# Side-chain swaps in a minibinder against a cyanobacterial phosphopantetheinyl transferase

A tryptophan, set among small and aliphatic side chains on a group of β-strands, was the most distinctive residue of the site. The target was a 4'-phosphopantetheinyl transferase domain-containing protein from Cyanobacteriota, possibly a single domain of it, and the binder had 90 residues. All structures and outcomes below were computed, and none was measured.

Target sequence: MTDKSWKFYNPTSDRTLTLVEVDSLPAIDEERYFTLAERNSFERGERRLQHLGGRLAAKQSILSYMPELSHQDVEIRRLPCGAPAVAFSPRGQITAADVGFGEWLLSISHTSRYAAAWAIGKHN

Starting binder: MKSKDLEGFTRKDFEKILKRLKEKGASSSESSSEEAPVFLFRDGGLPPRIIPMLYEKVSDDKYRVKIKMLETEEDFEEIVKLVEEVREER

Predicted starting complex, target first:
């Protein structure tokens, strides 16, 4: 398998907070790292890479809880109010239920150079 | 590692905190709920400076702000003071 072309950093040892380097994203394999729905939702323009990086950071943080899943198993959506939300593939739903997570808290932010996300899985 | 729990905030207090952080040049996060984690970037460093913050509901319109320093002290104390000042203005 080809190595990934993008870079990230986890400031905490539990890897639940992820920063993605925006400048590492132009060559990213979007079909590998994003679902079709996510790719169809990407904005055009100067902030496209920052928004793409934010989703990638969020997916990476969620995968830290369930490392057996792939980026295709985790989908980041925007609710009509603008808030980020997490959806899982059928495999992802089973895995999350098995580890006991019933709700996900998610925050996404970016600057000109970094996109970042912090994910907290809450047990039911 | 330094951390601080601050009690006695309303939802409007949190809105003020976020507005003031943005005014000081910090990025803000978009969150999935009112209890979602929040964190602060500061431009000008590599890697950027991060202060994780969580706004935790205790009861109806009563919240705790939890702040944790991960990498640097210089912004941690400034953020703690800013958060305390918002509470004291009521």
């Amino acid at each position: 398998m080809t190595d990934k072309s993008w870079k990230f950093y986890n400031p905490t040892s539990d890897r639940t907070l992820t920063l993605v380097e925006v400048d590492s994203l132009p060559a990213i394999d979007e079909e590998r790292y994003f679902t079709l729905a996510e790719r169809n939702s990407f904005e055009r323009g100067e902030r496209r890479l920052q928004h793409l990086g934010g989703r990638l950071a969020a997916k990476q943080s969620i995968l830290s809880y369930m490392p057996e899943l792939s980026h295709q198993d985790v989908e980041i959506r925007r609710l009509p109010c603008g808030a980020p939300a997490v959806a899982f593939s059928p495999r992802g739903q089973i895995t999350a239920a098995d580890v006991g997570f019933g709700e996900w808290l998610l925050s996404i932010s970016h600057t000109s150079r970094y996109a970042a996300a912090w994910a907290i899985g809450k047990h039911n | 590692m330094k951390s601080k729990d601050l009690e006695g905030f309303t939802r409007k207090d949190f809105e003020k905190i976020l507005k003031r952080l943005k005014e000081k040049g910090a990025s803000s996060s978009e969150s999935s709920s009112e209890e979602a984690p929040v964190f602060l970037f500061r431009d000008g460093g590599l890697p950027p400076r991060i202060i994780p913050m969580l706004y935790e509901k205790v009861s109806d319109d009563k919240y705790r702000v939890k702040i944790k320093m991960l990498e640097t002290e210089e912004d941690f104390e400034e953020i703690v003071k800013l958060v305390e000042e918002v509470r004291e203005e009521r």

In each trial a script made swaps in the parent sequence, meaning the best binder so far. Swaps were carried forward only if the trial improved predicted binding.

## The loops flanking the binder's second strand

Trial 1 changed glutamate 35 to lysine and phenylalanine 41 to methionine. The glutamate had formed a salt bridge with target Lys122, and the phenylalanine had rested against target Leu19, Ser109, His110, Thr111 and Ala116. The binder bearing both swaps was predicted to hold the target less well than the parent sequence. It could not be placed reliably, so new contacts were unknown. Repulsion between the lysines or loss of the ring could have been responsible.

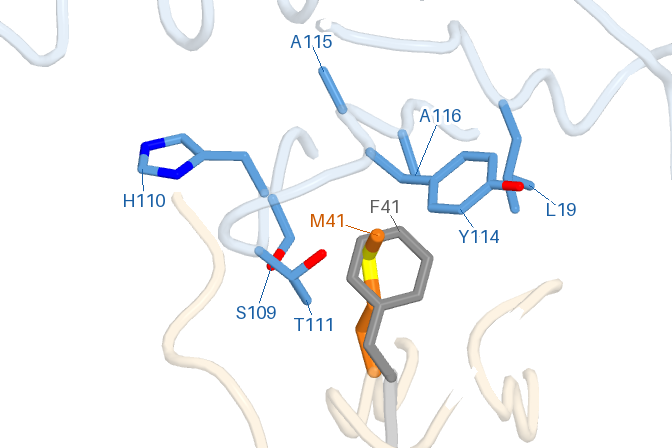
Phenylalanine 41 to methionine near target Leu19, His110 and Thr111, with the old side chain gray, the new one orange and target residues blue. In every panel, a dashed line is a polar contact in that particular model; the description keeps to bonds found in a majority of the models.

Trial 2 changed serine 32 to tyrosine and glycine 45 to aspartate, both in loops. The serine had hydrogen-bonded to the backbone of target Leu106, while the glycine had grazed target Arg113. In predicted binding, the pair was neither a gain nor a loss. Binder Asp45 formed a salt bridge with Arg113, but the pose shifted and Tyr32 lost the bonds to Leu106. The bridge to target Lys122 also disappeared, so gains and losses may have cancelled.

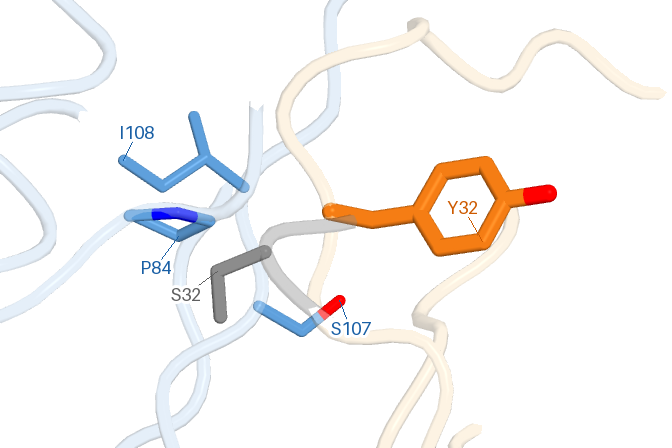
Serine 32 to tyrosine near target Pro84, Ser107 and Ile108, with the old binder laid onto the new pose.

Trial 3 changed glutamate 30 to tyrosine and arginine 42 to glutamate. The former had paired backbone to backbone with target Ile108, and the latter had lacked a stable partner. With these swaps, the modelled complex seemed more tightly bound, and both were kept. Binder Tyr30 preserved the pairing and lay against target Pro84 and Ile108, while binder Glu42 met target Thr111 and hydrogen-bonded to Ser112. Added packing or removal of a positive charge near target Arg113 may have helped, but the effects were not separated.

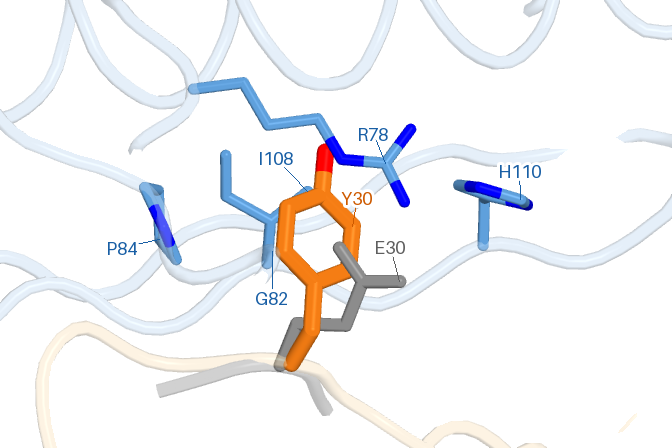
Glutamate 30 to tyrosine near target Arg78, Pro84 and Ile108.

Trial 4 changed serine 27 to alanine and serine 31 to leucine. The first had skimmed target Ser109 to Thr111, and the second had leaned on target Ser107. Once both were in the sequence, computed affinity was essentially unchanged. Binder Ala27 stayed peripheral, whereas Leu31 reached target Arg78, Pro84 and Ile108. The loss of a backbone hydrogen bond from binder Val38 to target Ser107 may have offset this.

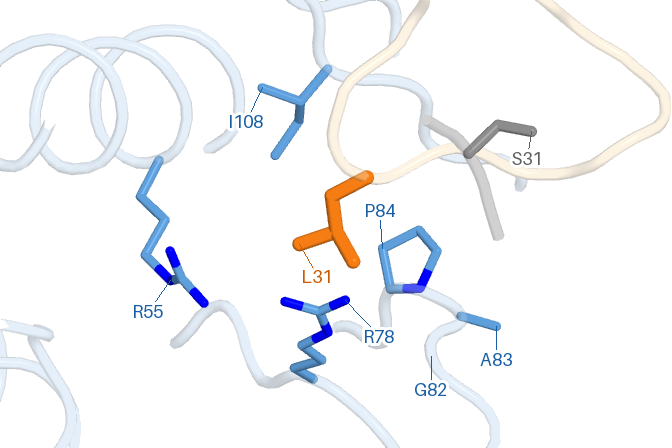
Serine 31 to leucine near target Arg78, Pro84 and Ile108, with the old binder laid onto the new pose.

## The binder's strands and serine-rich loop

Trial 5 changed proline 37 to phenylalanine in the second strand, where the proline by then only brushed target Ser107 and Trp118. By prediction, the swap left the binder gripping the target far more tightly, and it joined the parent sequence. The ring made equally little contact, but binder Ser32 settled against target Pro84 and Leu106, and binder Val38 against target Ile108. Proline restricts the backbone and lacks an amide hydrogen, so its removal plausibly allowed a more regular strand.

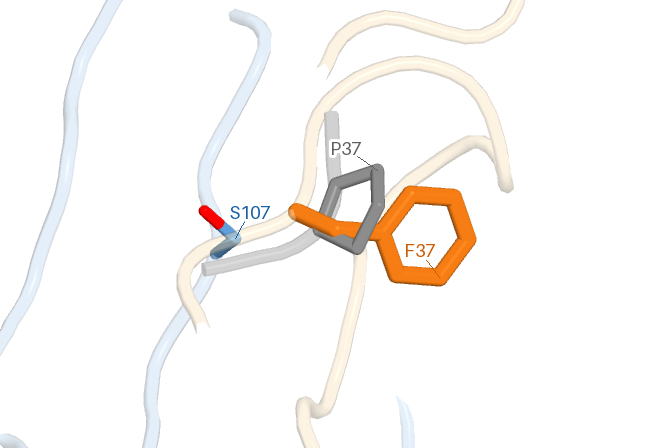
Proline 37 to phenylalanine beside target Ser107.

Trial 6 changed tyrosine 30 to glutamate, restoring the original residue where the tyrosine had been backbone-paired with target Ile108. This binder was expected to stick about as well as the parent sequence. Glu30 retained the pairing and added a salt bridge to target Arg78. The backbone bond, common to both residues, probably mattered more than the side chain.

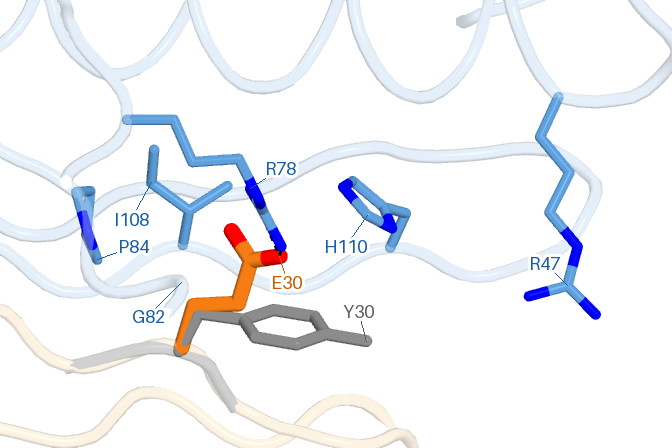
Tyrosine 30 to glutamate near target Arg78, Pro84 and Ile108.

Trial 7 changed methionine 53 to arginine, at a third-strand position in marginal contact with target Trp118. For predicted binding, this was a large step backward. The arginine was just as marginal, but binder Leu54 lost its packing against Trp118, and binder Leu46 parted from target Arg113. The charge may have disturbed the binder's own packing, although the contacts did not establish this.

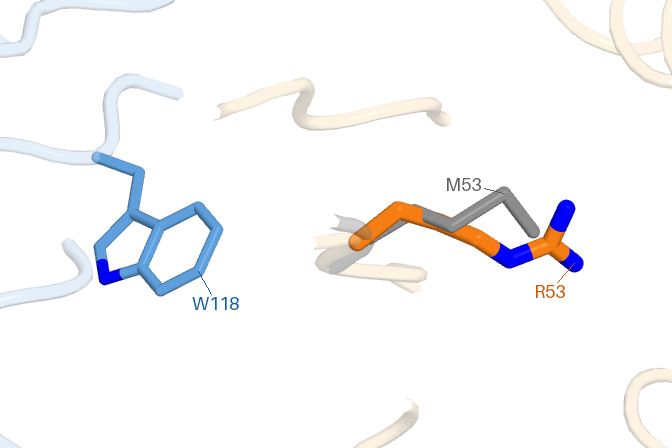
Methionine 53 to arginine beside target Trp118.

Trial 8 changed serine 32 to phenylalanine. The serine had touched target Pro84 and bonded to the Leu106 backbone through both its main chain and its hydroxyl. With phenylalanine, the modelled complex seemed about as tightly bound. The main-chain bond survived, and the ring met target Leu79, Ala85 and Leu106, apparently trading a hydrogen bond for nonpolar contact.

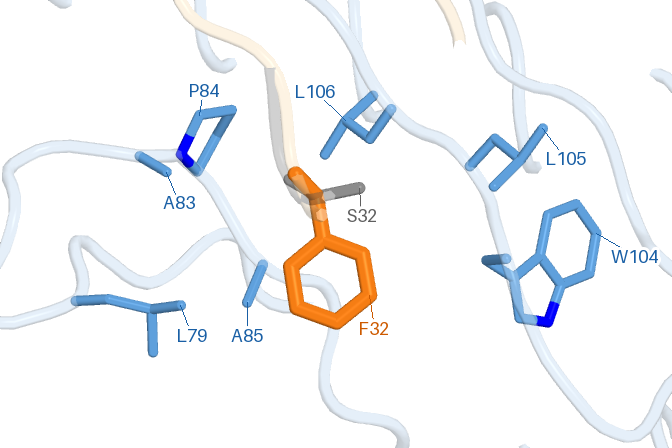
Serine 32 to phenylalanine near target Leu79, Ala85 and Leu106.

Trial 9 changed valine 38 to leucine and leucine 40 to serine, both in the second strand. The valine had covered target Ser107, Ile108 and Ala116, and the leucine target Ser109 to Thr111, Ala115 and Ala116. With both swaps in place, predicted affinity was lower. Binder Leu38 reached target Leu17 and Trp118 but lost valine's backbone bond to Ser107, while binder Ser40 hydrogen-bonded to target Ser109 and His110. Those bonds may not have repaid the lost packing, though either swap could have been at fault.

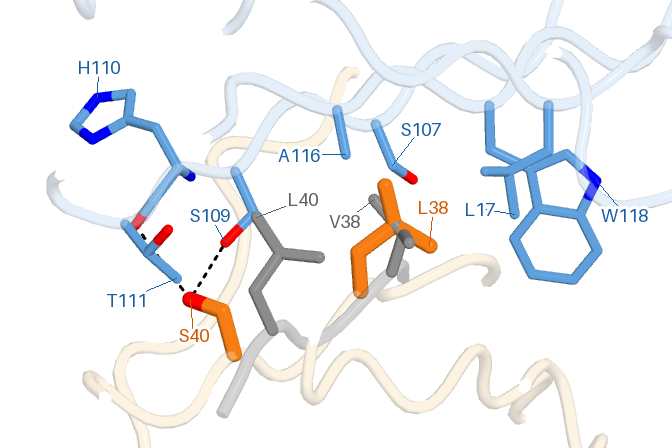
Valine 38 to leucine and leucine 40 to serine near target Leu17, Ser107, Ser109, His110 and Trp118.

Trial 10 changed leucine 40 to lysine, on the same patch, and glutamate 42 to aspartate, where the glutamate had touched target Thr111. The swaps were predicted to leave the binder much more loosely attached. Binder Asp42 still touched Thr111, and Lys40 bonded to the backbone of target His110 but no longer covered target Ala115 and Ala116. As in trial 9, losing a nonpolar residue at position 40 was a plausible cause that was not isolated.

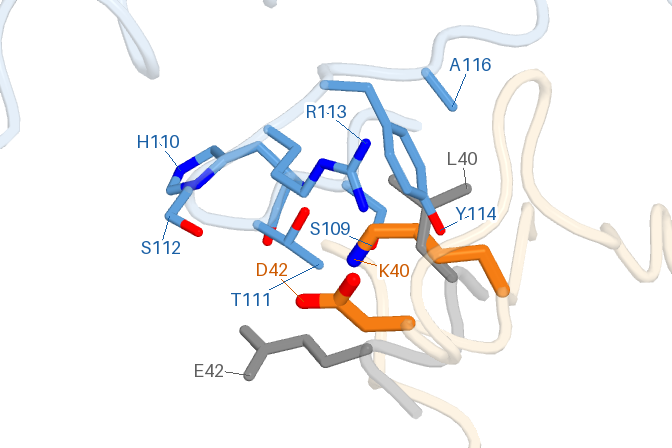
Leucine 40 to lysine and glutamate 42 to aspartate near target His110, Thr111 and Ala116.

Trial 11 changed proline 52 to arginine in the third strand, where the proline had sat against target Trp118. The binder bearing arginine was predicted to stick better, and it became the parent sequence. Arg52 contacted target Leu17 as well as Trp118. Its long side chain, which can lie along an aromatic ring, may have covered this surface more fully, and the strand may also have benefited from losing a proline.

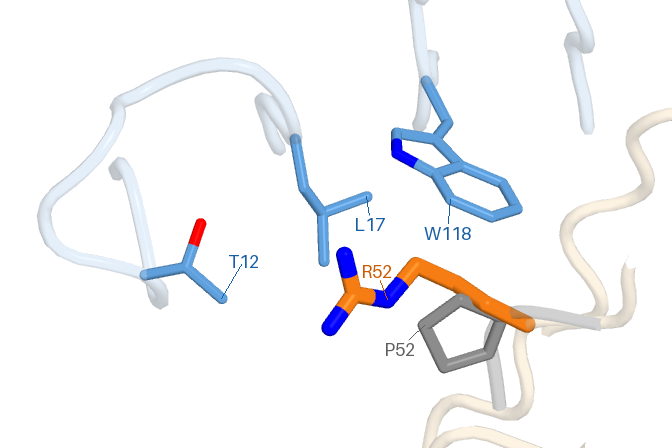
Proline 52 to arginine near target Thr12, Leu17 and Trp118.

Trial 12 changed lysine 62 to asparagine, at a fourth-strand position with no lasting target contact. In computed binding, it brought neither gain nor loss. The asparagine likewise found no partner, consistent with a position outside the interface.

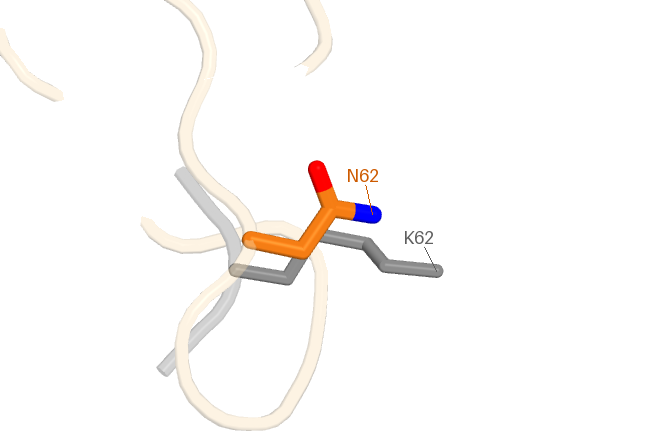
Lysine 62 to asparagine, with no target residue close enough to be drawn.

## The loops on either side of the site

Trial 13 changed glutamate 35 to glutamine. The glutamate had lain against target Leu105 while bridging to Lys122. With glutamine, the modelled complex seemed far more loosely bound, and no dependable binding geometry emerged. Glutamine keeps roughly the same shape without the charge, which suggested that the salt bridge was important. The lysine variant in trial 1 fitted this reading.

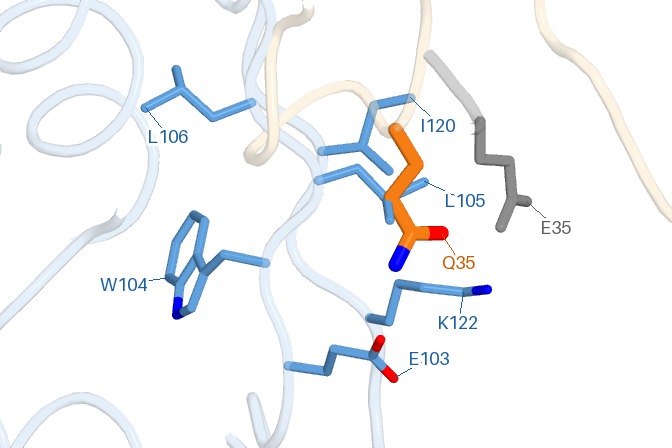
Glutamate 35 to glutamine near target Leu105 and Lys122, with the variant laid onto the earlier design's pose.

Trial 14 changed tyrosine 30 to glutamate and serine 32 to asparagine. The old residues had been backbone-paired with target Ile108 and Leu106, respectively. Once both swaps were present, expected affinity stayed about level. Both pairings persisted, binder Glu30 bridged to target Arg78, and binder Asn32 added a bond to the backbone of target Trp104. Binder Ala36 lost its bond to target Ser107, and extra side-chain contacts in this loop again seemed to add little.

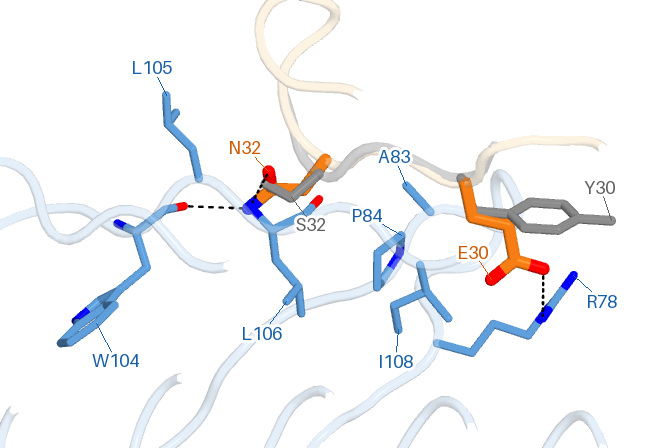
Serine 32 to asparagine and tyrosine 30 to glutamate near target Arg78, Trp104, Leu106 and Ile108.

Trial 15 changed proline 48 to methionine, in a loop where the proline had nestled against target Leu19 and Tyr114. The swap left predicted binding far weaker. Methionine made no consistent target contact, and distant binder residues Ser29 and Tyr30 lost hydrogen bonds to target Ser107. The rigid ring had probably both fitted this patch and shaped the loop.

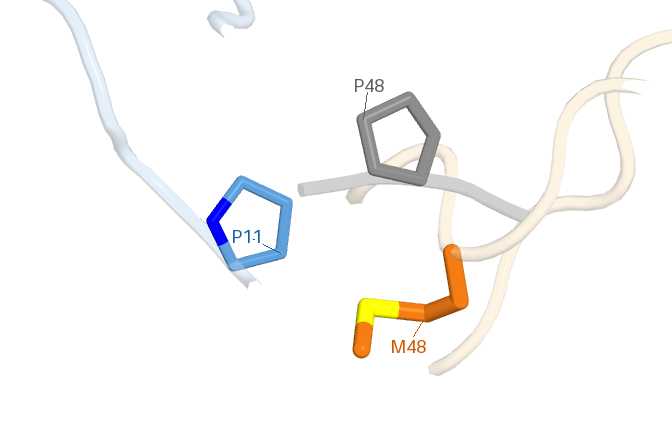
Proline 48 to methionine near target Pro11, with the old binder laid onto the new pose.

Trial 16 changed aspartate 43 to glutamate, at a loop position that no longer held a stable target contact. The resulting binder was predicted to stick about as well as the parent sequence. The longer side chain carried the same charge and also stayed unpaired, which probably explained the tie.

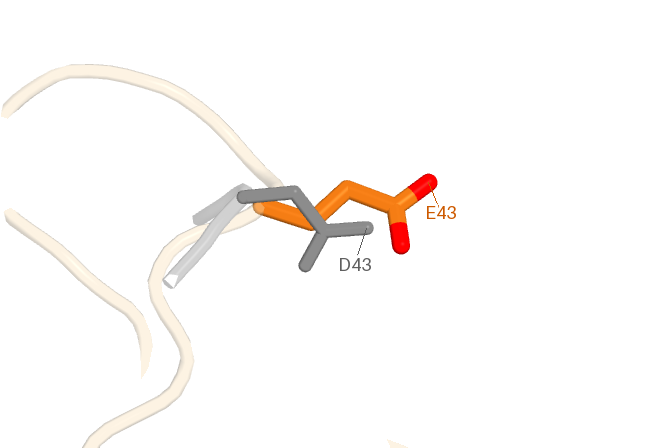
Aspartate 43 to glutamate, with no target residue near enough to be drawn.

## The whole interface

The best design came from trial 11 and was predicted to bind far better than the starting binder, with a confidently modelled interface. It carried glutamate 30 to tyrosine, proline 37 to phenylalanine, arginine 42 to glutamate and proline 52 to arginine.

Final binder: MKSKDLEGFTRKDFEKILKRLKEKGASSSYSSSEEAFVFLFEDGGLPPRIIRMLYEKVSDDKYRVKIKMLETEEDFEEIVKLVEEVREER

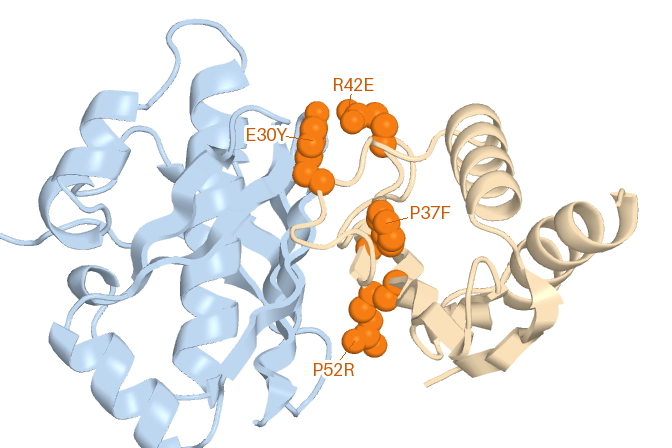
The final complex, with the target pale blue, the binder pale orange and side chains that differ from the start as orange spheres.

The predictions favored a binder with a negative charge at position 35, facing target Lys122, and a proline at 48, against target Leu19 and Tyr114. They also favored nonpolar cover of the target's strands by binder Val38 and Leu40, although these were changed only in double swaps. Binder positions 30 and 32 paired with the target's backbone and tolerated varied side chains. Within the binder's strands, phenylalanine at 37 and arginine at 52 were preferred to proline, the arginine spanning target Leu17 and Trp118. The predictions argued against removing the charge at 35, replacing the loop proline at 48 with methionine, placing arginine at 53 and, less certainly, putting a polar or charged residue at 40.